Engineer: The target is bacterial CDP-paratose 2-epimerase: MMRLYFEAEVKSPVLDVKKRFNQELFLKLKPPFMSLELERFDGCERGDEVHLKMGLPGFLQNWVSHITDSSQTESAWEFIDEGKELPHPFTYWKHIHRVEKINETSSRISDSINYRCQSPLLEKLLWGPLWLSFSIRPRVYREVFGG

The starting nanobody, numbered sequentially like the target, is: QVQLQESGGGLVQAGGSLTLSCAVSGLTFSNAAMGWFRQAPGKEREFVAAITPGDGSTYYTDSVKGRFTISRDNAKNTVFLQMNSLKPEDTAVYYCAATLTGRPERLYNPGNYLYWGQGTQVTVSS

In silico complex, binder last:
Amino acid sequence: MMRLYFEAEVKSPVLDVKKRFNQELFLKLKPPFMSLELERFDGCERGDEVHLKMGLPGFLQNWVSHITDSSQTESAWEFIDEGKELPHPFTYWKHIHRVEKINETSSRISDSINYRCQSPLLEKLLWGPLWLSFSIRPRVYREVFGG
Amino acid sequence: QVQLQESGGGLVQAGGSLTLSCAVSGLTFSNAAMGWFRQAPGKEREFVAAITPGDGSTYYTDSVKGRFTISRDNAKNTVFLQMNSLKPEDTAVYYCAATLTGRPERLYNPGNYLYWGQGTQVTVSS
Repeated sequence: MMRLYFEAEVKSPVLDVKKRFNQELFLKLKPPFMSLELERFDGCERGDEVHLKMGLPGFLQNWVSHITDSSQTESAWEFIDEGKELPHPFTYWKHIHRVEKINETSSRISDSINYRCQSPLLEKLLWGPLWLSFSIRPRVYREVFGG
Repeated sequence: QVQLQESGGGLVQAGGSLTLSCAVSGLTFSNAAMGWFRQAPGKEREFVAAITPGDGSTYYTDSVKGRFTISRDNAKNTVFLQMNSLKPEDTAVYYCAATLTGRPERLYNPGNYLYWGQGTQVTVSS
């Protein structure tokens, strides 16, 4: 199983960040050089689903994930999306989204990703491309929320 | 780029009928839930009707049930609102909206719609 982790500090409170975790933000987080067709986006609550097709132009594969947990405390908001139908070569996908309070005007947004593939070799080979794909997130969060 | 364009508004006598249309481009229409909202001067946008993708289930606010019918033509990427037995209180700007939610309970809230048309005026005179 391989792991990816990203974080950004933003100049927005947790609840303001939560209100803007929507379809618009999702589309801005699209990996560069990939095509993405969003087919369903329910939101970030337990039981919500996201359906999309993603890949290289002309070679899109289905990706279906669902929100398995969502929680809110005074200092943090977290939700977990897990793969329900995954494109080759993935066999497991778990993405923990977390927004933590730093102070009254700023928050830390983090993305923790665990994945498996059909073989350990494929897992290792995909780590670099996946890192590159998700590495835009800290910059996009700062652009959208301030920082 | 997603675009929604309403048409079919106008002036009509009470008891009359109008059909609103909304042409949609820039998204896969068959995956979208479509809604009609209206806004009278000085009031917030209010839900009128919605239609789901797939099974085409329809939902209406109570004040229009039995008088308005929402429908969709996926081949033409168009949603319609047939308005019969119009009343002066139906006077408003009518907006078409689209969302990709699969949850019917979220269709009533304008905040759950990402894409909006520019609106068409419906005026019902007594």

Analyst: All structures and outcomes here are computed predictions, untested by experiment.

Engineer: Does the nanobody's Arg103→Asp variant show enhanced affinity over the starting design?

Analyst: No, predicted affinity is greatly diminished. Arg103, in CDR3, rests against the target's Asp42 and forms a salt bridge with its Asp48. The variant has no reliable pose, probably because those acids repel aspartate.

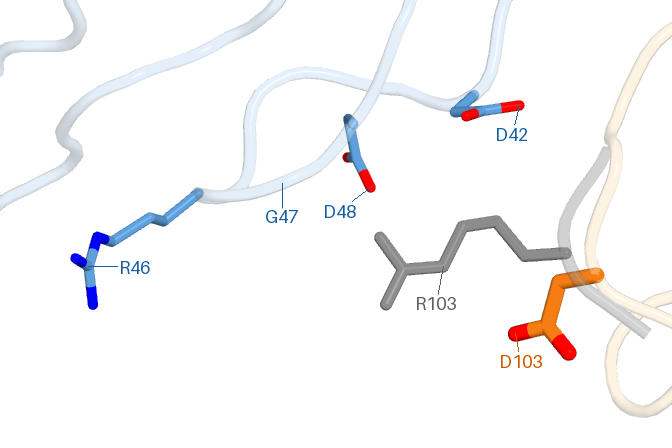
Arg103→Asp near target Asp42 and Asp48, with the old side chain gray, the new one orange and target residues blue. These views use one predicted model apiece and draw its polar contacts as dashes; the text goes by what most predictions agree on, which may be fewer bonds.

Engineer: What happens to binding if I introduce Thr101→Phe?

Analyst: Predicted binding decreases sharply. This CDR3 threonine hydrogen-bonds to target Asp42, and with phenylalanine the nanobody cannot be placed confidently. The ring may be too bulky here.

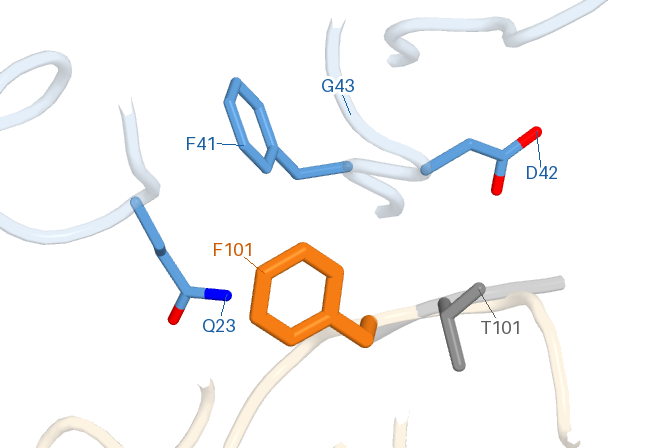
Thr101→Phe beside target Phe41 and Asp42.

Engineer: What would you expect Leu100→Asp to do to binding?

Analyst: Probably weaken it greatly. Leu100, in CDR3, lies against target Leu38 and Arg40, and its backbone hydrogen-bonds to that of target Phe41. No dependable pose emerges with aspartate, suggesting that a charge is costly to bury there.

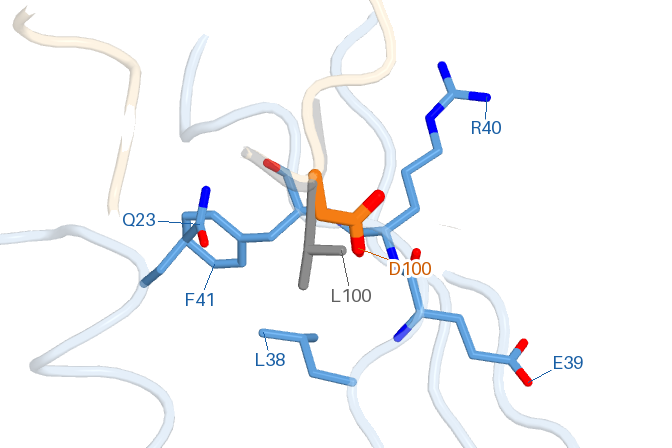
Leu100→Asp, overlaid on the earlier design's pose, with target Leu38, Arg40 and Phe41.

Engineer: Does Arg106→Asn enhance affinity?

Analyst: No, modelled affinity falls steeply, and the binding geometry becomes uncertain. Arg106, in CDR3, hydrogen-bonds to the backbone of target Asp42 and pairs with the charge of target Asp48. Asparagine is neutral and probably too short to span them.

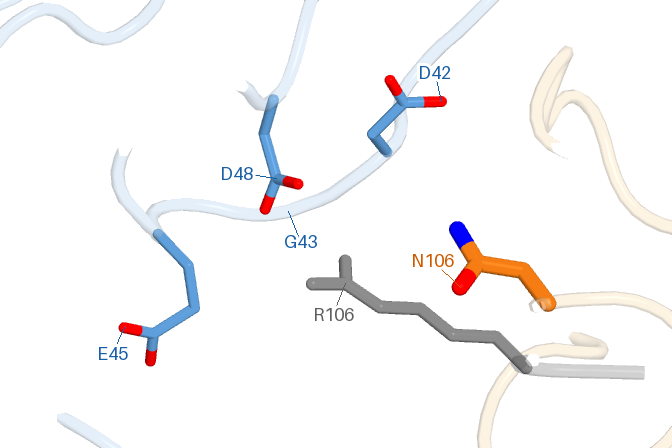
Arg106→Asn near target Asp42, Glu45 and Asp48.

Engineer: What happens with Gly102→Arg?

Analyst: Predicted binding increases, making this the baseline. This CDR3 position keeps its backbone hydrogen bond to target Asp42 and now lays a side chain against target Arg40, despite their like charges. The nanobody also gains backbone hydrogen bonds from Thr101 to target Phe41 and from Asn112 to target Gln23, plus a salt bridge from Arg103 to target Asp42. These gains plausibly outweigh the repulsion.

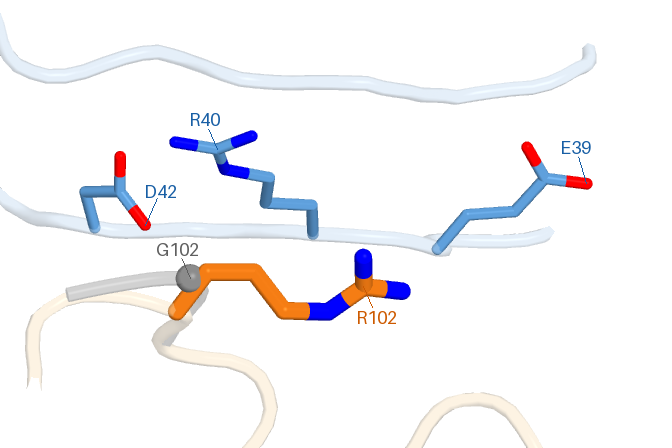
Gly102→Arg beside target Glu39, Arg40 and Asp42.

Engineer: What would you expect from Thr99→Ala with Arg103→Ser?

Analyst: Probably much weaker binding. In the baseline's CDR3, Thr99 hydrogen-bonds to target Gln23, while Arg103 forms salt bridges with target Asp42 and Asp48 and bonds to the Gly47 backbone. The variant gives no trustworthy pose. Both changes remove polar groups, so neither can be blamed alone.

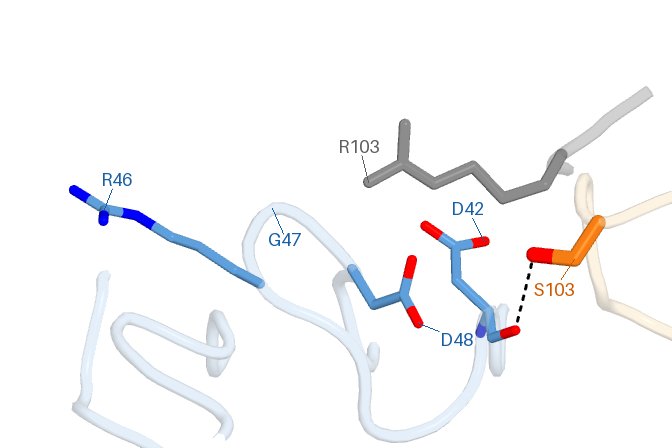
Arg103→Ser near target Asp42, Gly47 and Asp48.

Engineer: Does Arg106→Asp show enhanced affinity over the baseline?

Analyst: No, computed affinity is far lower, with no settled placement on the target. An acid replaces the partner of target Asp48, likely turning attraction into repulsion.

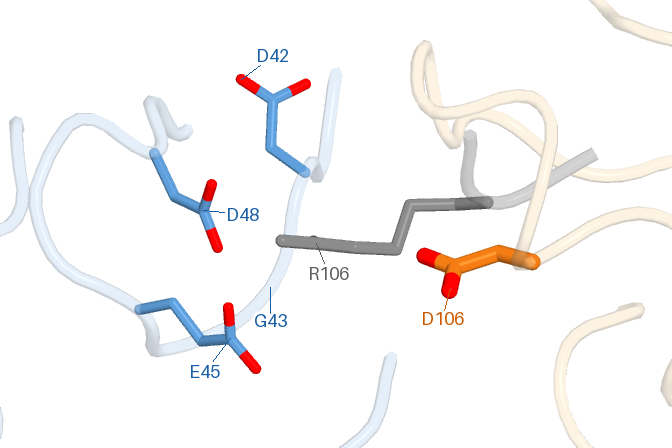
Arg106→Asp near target Asp42, Glu45 and Asp48.

Engineer: If I introduce Thr101→Asn, what happens?

Analyst: Predicted binding stays about level, so threonine remains. Asparagine keeps the backbone pairing with target Phe41, touches target Asp42 and bonds to its backbone, while nanobody Arg102 gains a bond to the target's Glu39 backbone. However, the nanobody's Thr99 and Leu100 lose their bonds to target Gln23, and its Arg103 loses the Asp42 salt bridge. The gains and losses appear to cancel.

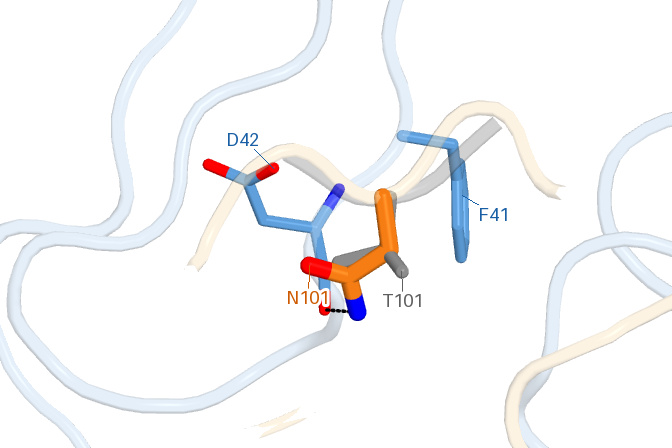
Thr101→Asn beside target Phe41 and Asp42.

Engineer: What would Leu100→Ala do to binding, if anything?

Analyst: I would expect it to weaken binding. Alanine keeps the backbone bonds to target Gln23 and Phe41, still meets Leu38 and Arg40, and also touches Phe41. No partner disappears, but a methyl group presumably buries less surface than leucine.

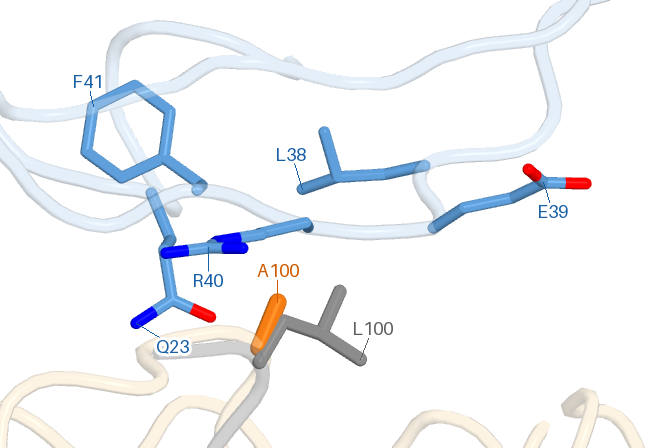
Leu100→Ala among target Gln23, Leu38, Arg40 and Phe41.

Engineer: Does Pro53→Ala enhance affinity?

Analyst: Yes, predicted affinity is enhanced, and the change joins the baseline. Neither residue at this CDR2 position makes lasting contact with the target, so contacts don't explain the gain. Removing proline might let the loop settle differently.

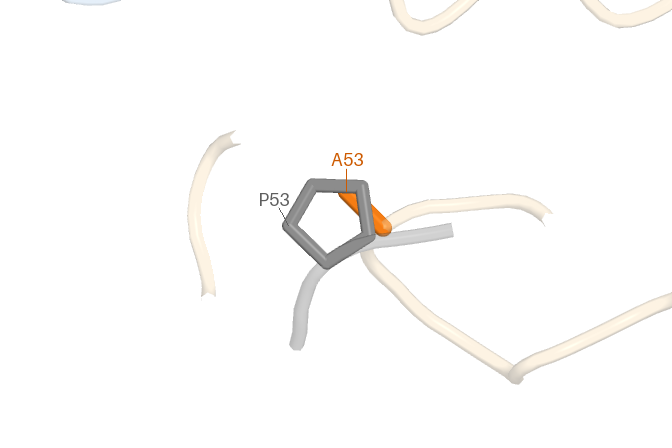
Pro53→Ala, with no target residue close enough to draw.

Engineer: What happens when I combine Leu100→Tyr and Gly111→Glu?

Analyst: Modelled binding increases, and both changes enter the baseline. Tyrosine retains leucine's backbone bonds and its contacts with target Leu38, Glu39 and Arg40, and adds packing against Gln23. CDR3 position 111 only grazes target Asn22 before and after. Elsewhere, nanobody Asn31 meets target Glu39, nanobody Arg103 approaches the like-charged target Arg40, and nanobody Thr101 loses a bond to the target's Asp42 backbone. The broader ring may help, but neither change is isolated.

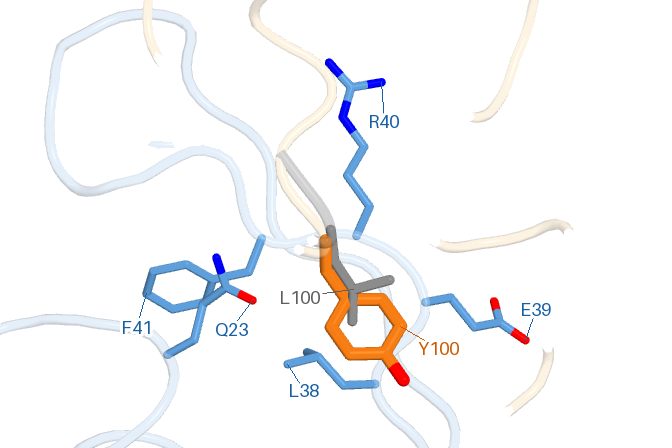
Leu100→Tyr among target Gln23, Leu38, Glu39, Arg40 and Phe41.

Engineer: What would you expect Thr101→Ala with Arg106→Tyr to do?

Analyst: Probably nothing much, so the baseline stands. Alanine preserves the backbone pairing with target Phe41. Tyrosine gives up arginine's salt bridges to target Glu45 and Asp48 and its bond to the Asp42 backbone, but lies against both aspartates and hydrogen-bonds to Asp48. Nanobody Tyr100 gains contact with target Phe41, while nanobody Arg103 loses its Asp42 salt bridge, its Gly47 bond and its closeness to target Arg40. In this pairing, reach and hydrogen bonding seem able to substitute for charge at 106.

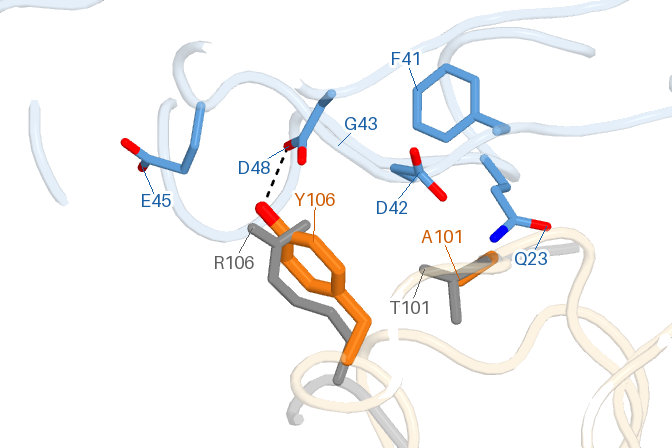
Thr101→Ala and Arg106→Tyr near target Phe41, Asp42, Glu45 and Asp48.

Engineer: Does Leu114→Met improve affinity over the baseline?

Analyst: No, predicted affinity is diminished. Leu114, in CDR3, sits against the target's helical residues Gln23, Glu24 and Leu27. Methionine touches all three too, but nanobody Asn112 loses its backbone bond to Gln23. A flexible, unbranched chain may fit less snugly.

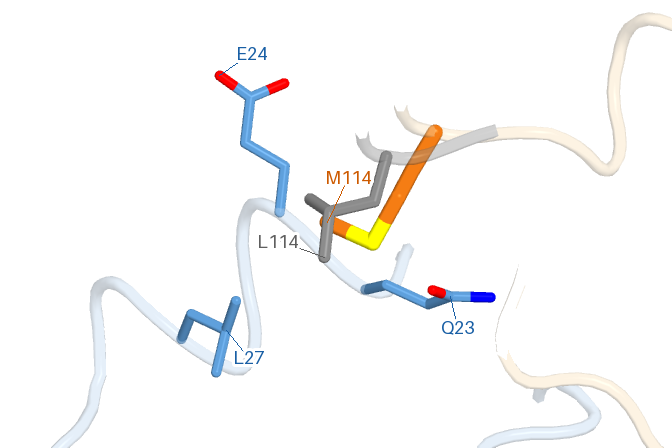
Leu114→Met beside target Gln23, Glu24 and Leu27.

Engineer: What happens to binding with Leu114→Gln?

Analyst: Computed binding decreases. Glutamine keeps only target Gln23 of leucine's partners, suggesting that a polar amide suits this patch poorly. The nanobody's Tyr115 gains a hydrogen bond to Gln23, but its Thr99, Tyr100 and Asn112 lose theirs.

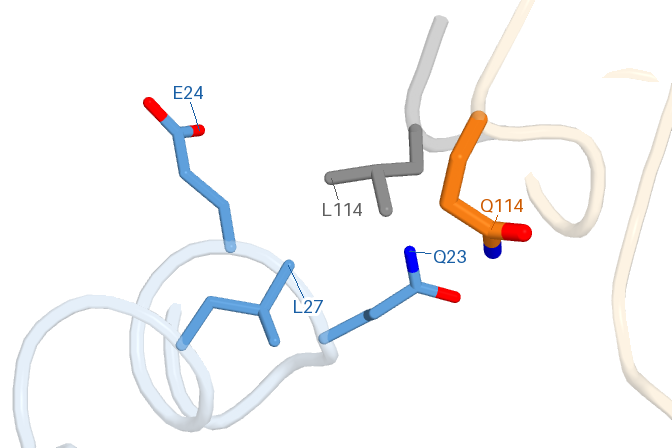
Leu114→Gln beside target Gln23, Glu24 and Leu27.

Engineer: What would you expect from Asn31→Ile with Leu114→His?

Analyst: Probably far weaker binding. In the baseline, Asn31 in CDR1 touches target Glu39, and Leu114 covers the helical patch. The variant has no convincing pose. Isoleucine may be ill-suited beside an acid, or histidine may disrupt the packing, but their effects can't be separated.

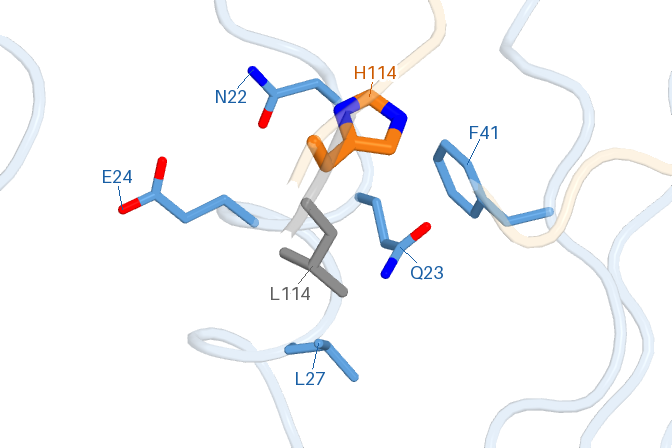
Leu114→His near target Gln23, Glu24 and Leu27.

Engineer: Does Leu114→Trp enhance affinity?

Analyst: No, predicted affinity is greatly diminished. Tryptophan contacts target Asn22 and Gln23, leaving Glu24 and Leu27. Nanobody Asn31 gains a bond to the target's Leu38 backbone, but nanobody Asn112 loses its Gln23 bond, and Arg103 loses its salt bridge to target Asp42. The large ring may shift the whole loop.

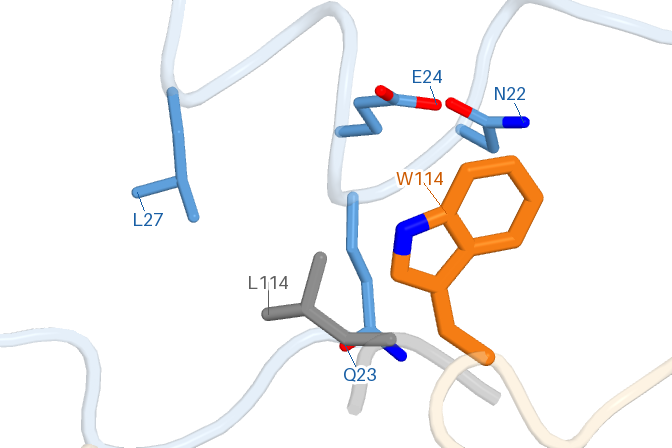
Leu114→Trp beside target Asn22, Gln23, Glu24 and Leu27.

Engineer: Which design comes out best overall?

Analyst: The one carrying Pro53→Ala, Leu100→Tyr, Gly102→Arg and Gly111→Glu. It has a confidently modelled interface and is predicted to bind far better than the start. Its sequence is: QVQLQESGGGLVQAGGSLTLSCAVSGLTFSNAAMGWFRQAPGKEREFVAAITAGDGSTYYTDSVKGRFTISRDNAKNTVFLQMNSLKPEDTAVYYCAATYTRRPERLYNPENYLYWGQGTQVTVSS

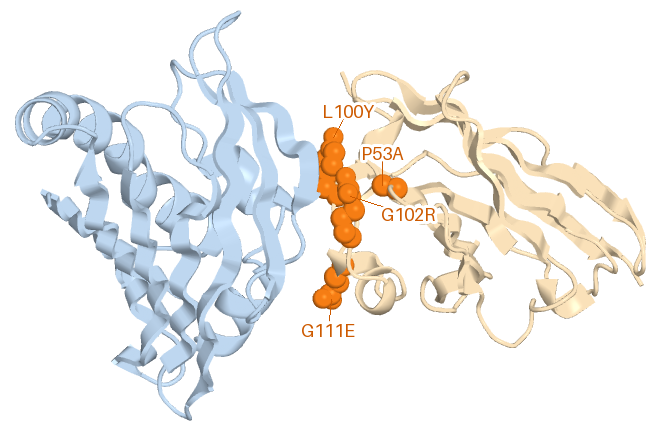
The final complex, with the target pale blue, the nanobody pale orange and side chains that differ from the start as orange spheres.

Engineer: What does this target want from a binder?

Analyst: The predictions favor a CDR3 that pairs its backbone with target Phe41 through positions 100 and 101 and keeps hydrogen bonds to target Gln23. Nanobody position 100 does best with a large, uncharged side chain, either leucine or the tyrosine that arrives with Glu111, rather than alanine or aspartate. Position 101 accepts small residues but not phenylalanine. Arginine is favored at 102, against target Arg40, and alanine at 53, away from the interface.

Facing the target's acidic Asp42, Glu45 and Asp48, the predictions favor arginine at nanobody position 103 and a long hydrogen-bond donor at 106, either arginine or, alongside Ala101, tyrosine. They disfavor aspartate at both and asparagine at 106. Against the target's helix, they favor leucine at 114 over more flexible, more polar or bulkier side chains.